# Review of a minibinder against the Gp6-like head-tail connector protein

The binder covered the C-terminal tail of the Gp6-like head-tail connector protein from Actinomycetes, together with a neighbouring patch of β-sheet. The tail ran from an arginine-rich loop into a short strand of alternating alanine and valine, and the sheet presented leucines and further arginines.

Target sequence: MAIGDPYASLAELKARLSIVDTEDDDALNGALAAASRGVNQFCQRQFNKSTTASDRQFAATTSTLLLVDDFHTTTDLVIDGDPYDSGTHTLEPLGGIVDGEPGWPYWRIRGADFSGVVEVTAQWGWAEVPESITEATLMTAIEIFKMKDSPFGVQGNAEMGLIRIRENHRVSQILAPYRRRAVAVA

Starting minibinder, 94 residues: SDFTKEIDDGFSEEEREKYREMYESGEFLKLAEVVWDLTAEETLEVIENNPDAEVAIINVDEDFLEELLPLLEDYNVLVMMDEDGEPVVVARQR

A model of the two together, with the target as the first chain:
């Protein structure tokens, strides 16, 4: 998981903890990784950015709606074999705006004649990591680092990050607007 | 849940416990048919198209709940609050 770039820097984390040496850098980076993976699990999305387009496959929701992963630009966007054309496809949220806030990706494609498995080529992720995501990551990483079982608790474990987020309502409230909604058939 | 606690929603206490356990364990997200970020009307279509199933809606905020619940008047609807204070909705045919 390259994936895998944390949503906050080591320098930012060290500044919050008033750490000036490098003795704990491995543990601090482990905490950042665990926090970032926990944010991904809590929100059910990732906030990193790809500047290289790649192919992914999605099941058509209807003949006119395709739900995909987050993508942040129309550059190199190919939908079902056709280069993106605003005359035939509409990307939602419109303008990358959610509740009046710009800078959101698209994840909904309106078109025609979608069926079965549809291939989409896109630059996936977010254009910029939101400041709220960076703050939530730092808050969570600090908690992980301060745990007494440092060798066991800072191995970049997504489960640890998620547990800390759910137990800290300040963090989970910061993250709530970014959570994806799931519909599951039981 | 506070939204439907005082109304017979058609779910037994045993079923409520089952669905709470399924949510808390992450089991709903492991189901074969999970669809992300539908509108309220699109969510109704999923419920309508699966008459023999329970349909769970997870990570629901209050604004979405206000849009969704009026569409589900003809269904049995359980609303639970998750650990984070967010609603979780389970719907099925009456």
């Amino acid at each position: 998981m390259a994936i895998g770039d944390p949503y906050a820097s080591l320098a930012e984390l060290k500044a919050r903890l008033s750490i000036v040496d490098t003795e704990d850098d491995d543990a601090l980076n482990g905490a950042l990784a665990a926090a970032s993976r926990g944010v991904n699990q809590f929100c059910q999305r990732q906030f990193n950015k790809s500047t290289t387009a790649s192919d992914r496959q999605f099941a058509a929701t209807t003949s006119t709606l395709l739900l995909v992963d987050d993508f942040h630009t129309t550059t190199d966007l190919v939908i079902d074999g056709d280069p993106y054309d605003s005359g035939t496809h509409t990307l939602e949220p419109l303008g990358g705006i959610v509740d009046g806030e710009p800078g959101w990706p698209y994840w909904r494609i309106r078109g025609a004649d979608f069926s079965g498995v549809v291939e989409v080529t896109a630059q996936w992720g977010w254009a910029e990591v939101p400041e709220s995501i960076t703050e939530a990551t730092l808050m969570t990483a600090i908690e992980i680092f301060k745990m007494k079982d440092s060798p066991f608790g800072v191995q970049g474990n997504a489960e640890m990050g998620l547990i800390r987020i759910r137990e800290n309502h300040r963090v989970s409230q910061i993250l709530a607007p970014y959570r994806r909604r799931a519909v599951a058939v039981a | 849940s506070d939204f439907t606690k005082e109304i017979d929603d058609g779910f037994s206490e045993e079923e409520r416990e089952k669905y709470r356990e399924m949510y808390e364990s992450g089991e709903f997200l492991k189901l074969a048919e999970v669809v992300w970020d539908l509108t309220a009307e699109e969510t109704l279509e999923v419920i309508e198209n699966n008459p023999d199933a329970e349909v769970a809606i997870i990570n629901v905020d209050e604004d979405f709940l206000e849009e969704l619940l009026p569409l589900l008047e003809d269904y049995n609807v359980l609303v639970m609050m998750d650990e984070d204070g967010e609603p979780v909705v389970v719907a099925r045919q009456r």

In the starting design, the binder's first and second strands both made backbone hydrogen bonds to the target's terminal strand, Ala182 to Ala186. Binder Trp36 and Asp37 lay against the loop just before it, target Arg179 to Arg181, while the binder's third helix reached the sheet. All structures and effects on binding described here came from computation, and none was measured in an experiment. Each step made one mutation in the parent, meaning the best design up to that point.

## Step 1: Glu42Phe

Glu42Phe was predicted to impair binding. In the parent, this glutamate in the binder's third helix formed salt bridges with target Arg108 and Arg110. With phenylalanine there, the binder could not be placed reliably on the target, so the ring's contacts were unknown. An uncharged side chain cannot form those salt bridges, which was the likely cost. The starting design remained the parent.

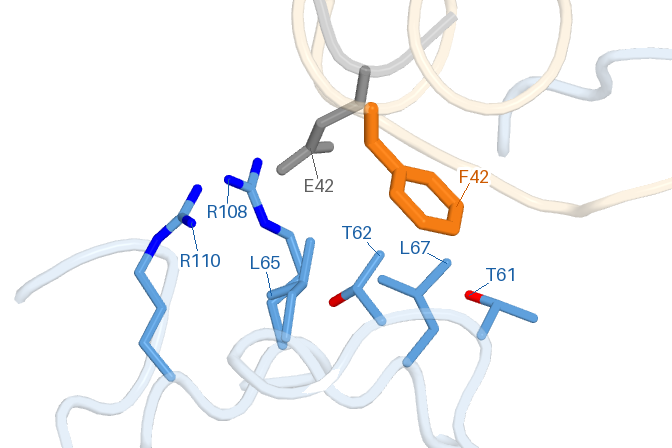
Glu42Phe near target Leu65, Arg108 and Arg110, with the old side chain in gray, the new one in orange and target residues in blue. Throughout, dashed lines are the polar contacts of just the one model drawn; only those that persist from model to model count as bonds in the text.

## Step 2: Asn59Trp

The Asn59Trp variant scored below the parent. Asn59, in the binder's second strand, had hydrogen-bonded to target Arg179 and to the backbone of target Arg180. The variant gave no dependable model of the complex. One plausible reading was that the indole was too bulky for the place where the target's arginine loop entered its terminal strand. The mutation was dropped.

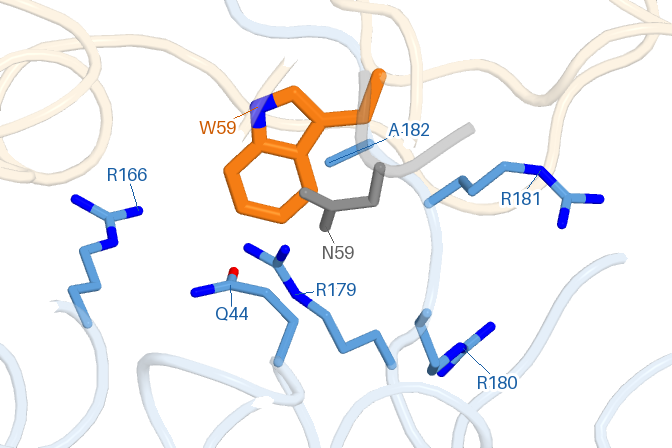
Asn59Trp beside target Arg179, Arg180, Arg181 and Ala182.

## Step 3: Val35Phe

Val35Phe was predicted to stabilize the complex greatly. Valine, in the binder's first strand, had rested on target Leu67 and made a backbone hydrogen bond with target Val183. Phenylalanine kept both interactions and also reached target Thr61. The larger ring probably covered more of the target's surface while leaving the strand pairing intact.

Elsewhere, binder Thr43 came into contact with target Val183. Binder Asp37 lost its backbone hydrogen bond to target Arg108 and its salt bridge with target Arg180, and binder Asp84 lost its salt bridge with target Arg179. The added packing apparently outweighed these losses, and the variant became the parent.

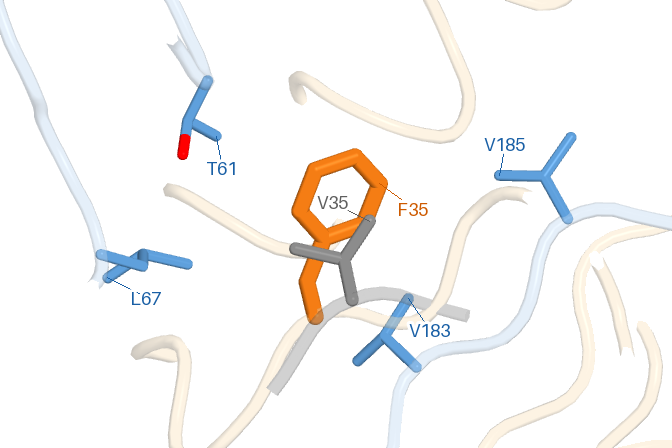
Val35Phe among target Thr61, Leu67, Val183 and Val185.

## Step 4: Thr43Tyr

For Thr43Tyr, the predicted effect was strongly negative. The threonine, in the binder's third helix, had sat against target Val183, whereas the tyrosine variant had no well-defined position on the target. A space that suited a small branched side chain may have been too tight for a phenol ring. Threonine was retained.

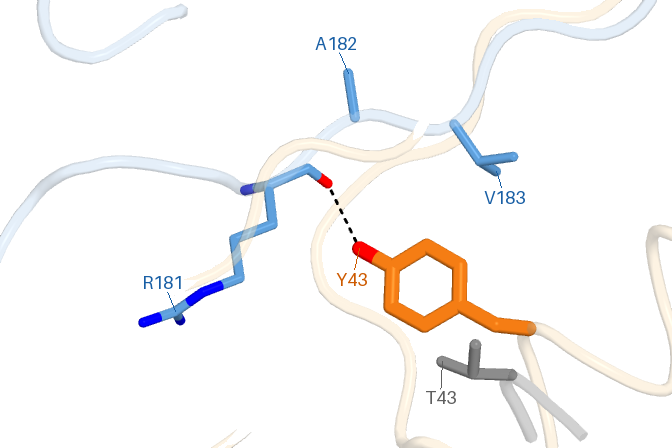
Thr43Tyr with target Arg181, Ala182 and Val183.

## Step 5: Leu31Gln

Leu31Gln scored about level with the parent. Leucine, in the binder's second helix, had touched target Ala184 and Ala186, and glutamine touched target Val185 and Ala186. This spot at the tip of the tail seemed to accept a polar side chain of similar size as readily as a hydrophobic one. The mutation was not carried forward.

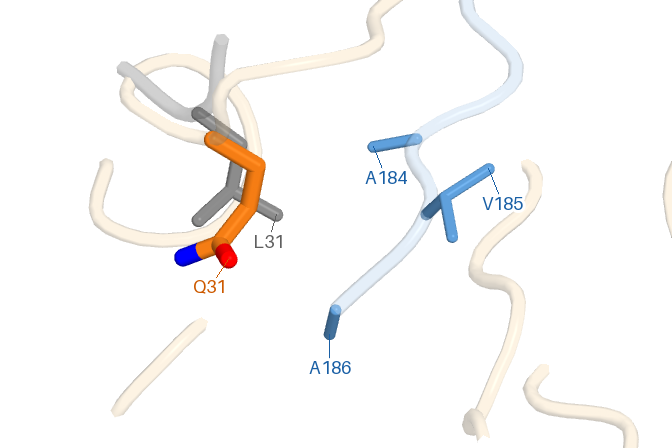
Leu31Gln alongside target Ala184, Val185 and Ala186.

## Step 6: Glu42Arg

Glu42Arg was predicted to destabilize the complex severely. It removed the carboxylate that had paired with target Arg108 and Arg110, and the resulting model was too uncertain to assign new contacts. In the parent's arrangement, the new positive charge would have faced both arginines. Repulsion on top of the lost salt bridges could explain why the penalty was larger than for neutral phenylalanine, although the two were tested in different parents. The parent kept its glutamate.

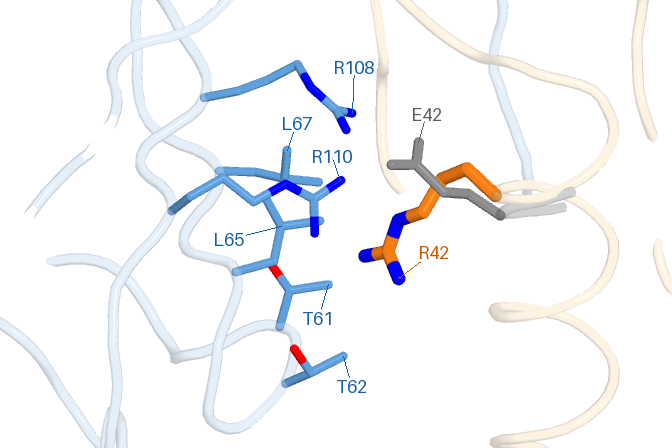
Glu42Arg, with the variant laid onto the parent's pose, near target Leu65, Arg108 and Arg110.

## Step 7: Asn59Glu

Asn59Glu was predicted to improve binding. In this parent, the asparagine had leaned on target Arg179 and hydrogen-bonded to the backbone of target Arg180. Glutamate sat further along the tail, against target Arg181, and hydrogen-bonded to the backbone of target Ala182 through both its own backbone and its side chain.

Binder Asp37 also regained its backbone hydrogen bond to target Arg108, binder Glu42 met target Leu65, and binder Ala53 met target Val185. In exchange, binder Leu31 and Val34 lost contact with target Ala184, as did binder Asp37 with target Trp107.

A slender, acidic side chain plausibly suited this basic stretch better than tryptophan had. Glu59 formed no salt bridge, however, so the benefit may have come as much from how the second strand settled against the tail as from charge. The new parent carried Val35Phe/Asn59Glu.

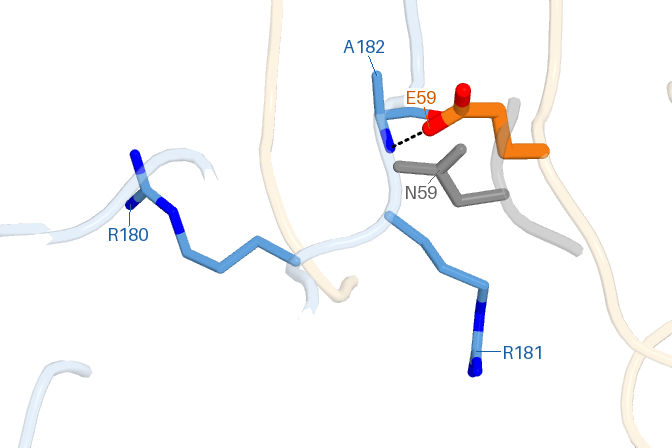
Asn59Glu, with the old binder laid onto the new pose, beside target Arg180, Arg181 and Ala182.

## Step 8: Glu42Lys

With Glu42Lys, the design scored far below the parent. The glutamate had by now been touching target Leu65 as well as bridging target Arg108 and Arg110, and no trustworthy bound arrangement emerged for lysine. Taken with the phenylalanine and arginine variants, this suggested that the site called for a negative charge, and that a long flexible chain was no substitute. The mutation was discarded.

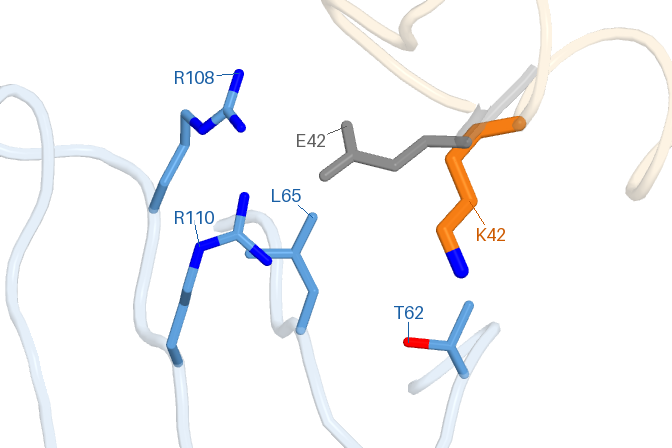
Glu42Lys with target Thr62, Leu65, Arg108 and Arg110.

## Step 9: Phe64Gln

The predicted effect of Phe64Gln was essentially neutral. Phe64, in the binder's fourth helix, had contacted target Arg181 in the starting design but had no consistent partner in this parent. Glutamine only grazed that arginine, while binder Val34 recovered its contact with target Ala184. The ring appeared to be contributing little to the interface, and the parent stayed as it was.

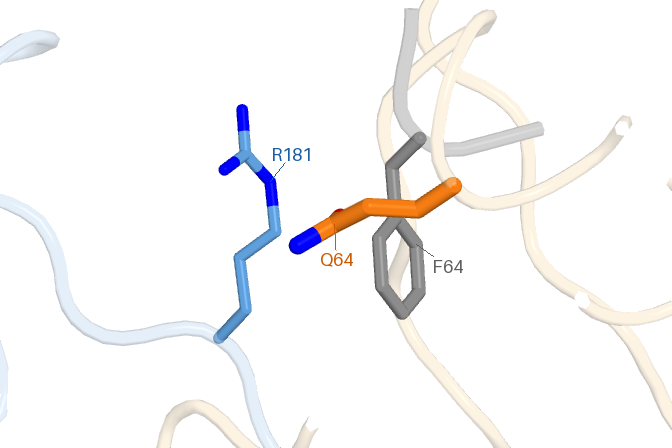
Phe64Gln near target Arg181.

## Step 10: Ala32Asp

Ala32Asp was predicted to impair binding sharply. The alanine, in the loop before the binder's first strand, had nestled against target Ala184 and Ala186, but aspartate held no lasting contact with the target. Binder Ala53 also came away from target Val185 and Ala186, and binder Glu42 from target Leu65.

Some contacts formed, between binder Val34 and target Ala184, binder Val46 and target Val183, and the backbone of binder Leu38 and target Arg181, but they did not compensate. Burying a carboxylate against methyl groups is costly, and this probably loosened the fit around the tip of the tail. Alanine was kept.

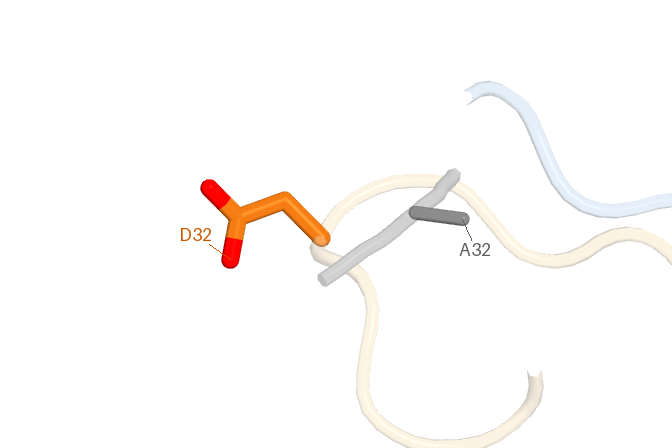
Ala32Asp, with the old binder laid onto the new pose and no target residue close enough to be drawn.

## Step 11: Phe28Tyr

Phe28Tyr left predicted binding about the same. Phenylalanine, in the binder's second helix, had lain against target Ala182 and Ala184, and tyrosine only brushed them. The contacts did not explain why the looser fit carried no clear cost. The mutation was not adopted.

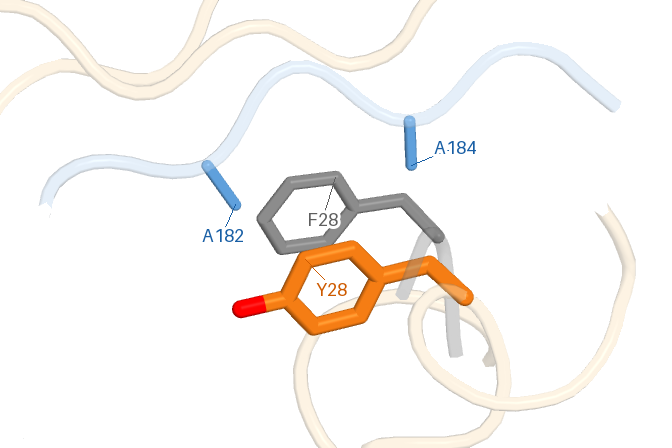
Phe28Tyr next to target Ala182 and Ala184.

## Step 12: Asp84Asn

The Asp84Asn variant scored on a par with the parent. This binder loop residue had made only marginal contact with target His169, and asparagine had no regular partner on the target. The aspartate's salt bridge with target Arg179 had already gone in step 3, so removing the charge probably sacrificed little. The parent was unchanged.

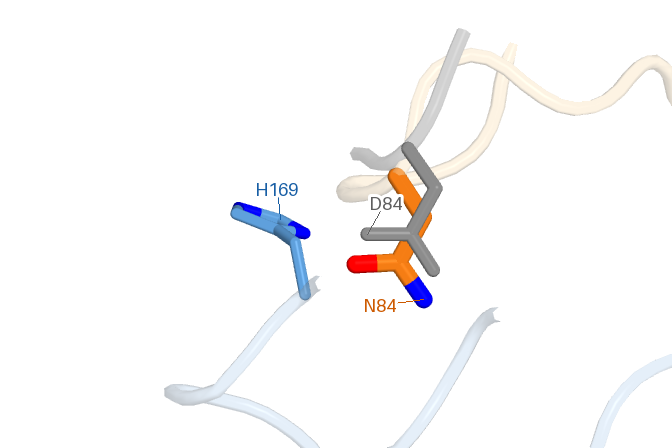
Asp84Asn near target His169.

## Step 13: Glu62Ala

Glu62Ala was predicted neither to stabilize nor to destabilize the complex appreciably. At this position in the binder's fourth helix, neither side chain engaged the target consistently, though binder Val34 again picked up target Ala184. An acidic residue without a partner seemed to matter little, even near so basic a surface. The mutation was set aside.

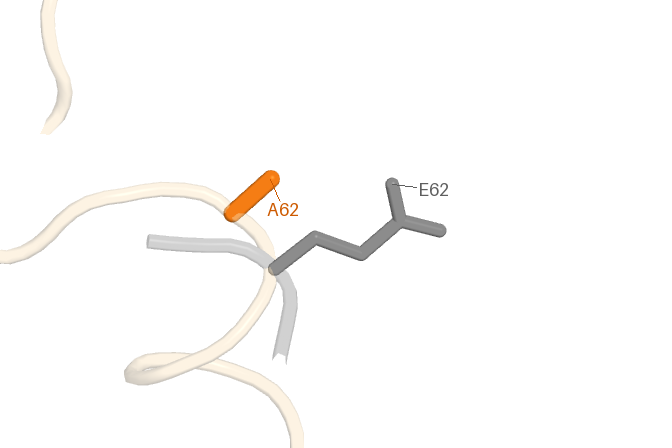
Glu62Ala, with no target residue near enough to be shown.

## Step 14: Glu54Lys

Glu54Lys had a negligible predicted effect. Both glutamate and lysine, in the binder's second strand, made the same main-chain hydrogen bond with target Ala186. That bond did not involve the side chain, which likely explained why a charge reversal was tolerated here and not at binder position 42. The parent kept Glu54.

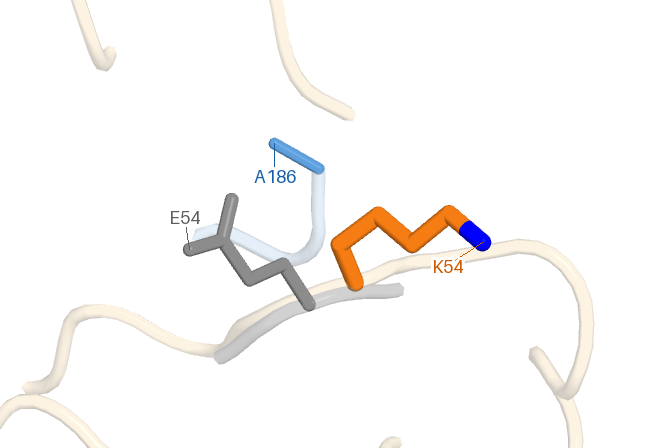
Glu54Lys beside target Ala186.

## Step 15: Asp84Thr

With Asp84Thr, the design scored much the same as the parent. Threonine exchanged the aspartate's glancing contact with target His169 for packing against target Phe42. Binder Asp82 gained a salt bridge with target Arg179, and binder Val34 touched target Ala184. These additions brought no clear benefit, for reasons the contacts did not reveal, and the mutation was not kept.

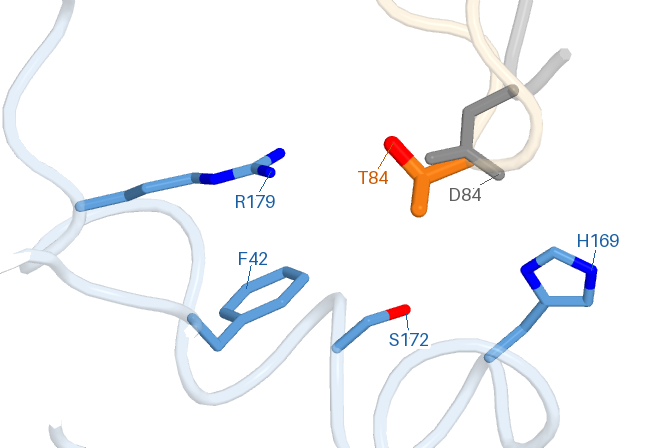
Asp84Thr with target Phe42, His169, Ser172 and Arg179.

## The resulting design: Val35Phe/Asn59Glu

The best design carried Val35Phe/Asn59Glu and scored far above the starting design, with a confidently predicted interface.

Final sequence: SDFTKEIDDGFSEEEREKYREMYESGEFLKLAEVFWDLTAEETLEVIENNPDAEVAIIEVDEDFLEELLPLLEDYNVLVMMDEDGEPVVVARQR

Its second strand had shifted register relative to the start. Target Ala184 and Ala182, originally paired with binder Ala56 and Ile58, now paired with binder Ile57 and Glu59. Binder Asp61 and Glu83 also formed salt bridges with target Arg181 and Arg166, respectively.

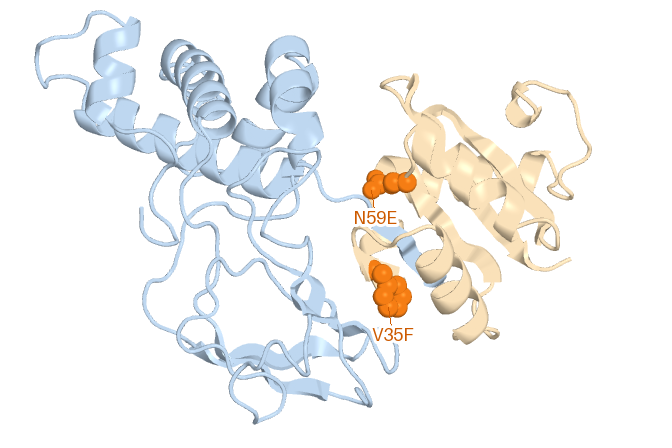
The whole final complex, with the target in pale blue, the binder in pale orange and the side chains introduced by Val35Phe/Asn59Glu as orange spheres.

## What the target wanted from a binder

The predictions favored a binder that held the target's terminal strand between two strands of its own, with backbone pairing at binder positions 33, 35, 54, 55, 57 and 59. Binder Trp36 and Asp37 covered the arginine loop, though neither was tested by mutation. Among the side chains tried, the models preferred an aromatic ring at binder position 35, reaching target Thr61 and Leu67, and glutamate at binder position 59, beside target Arg181 and Ala182. They also favored an acid at binder position 42, facing target Arg108 and Arg110, and small residues at binder positions 32 and 43, against the nonpolar tail.

The predictions argued against removing or reversing the charge at binder position 42, placing an acid at 32, or putting a bulky aromatic at 43 or 59. The substitutions tried at binder positions 28, 31, 54, 62, 64 and 84 made little difference. Overall, the models favored preserving the strand pairing and the salt bridges of binder Glu42, and adding bulk only where the target left room for it.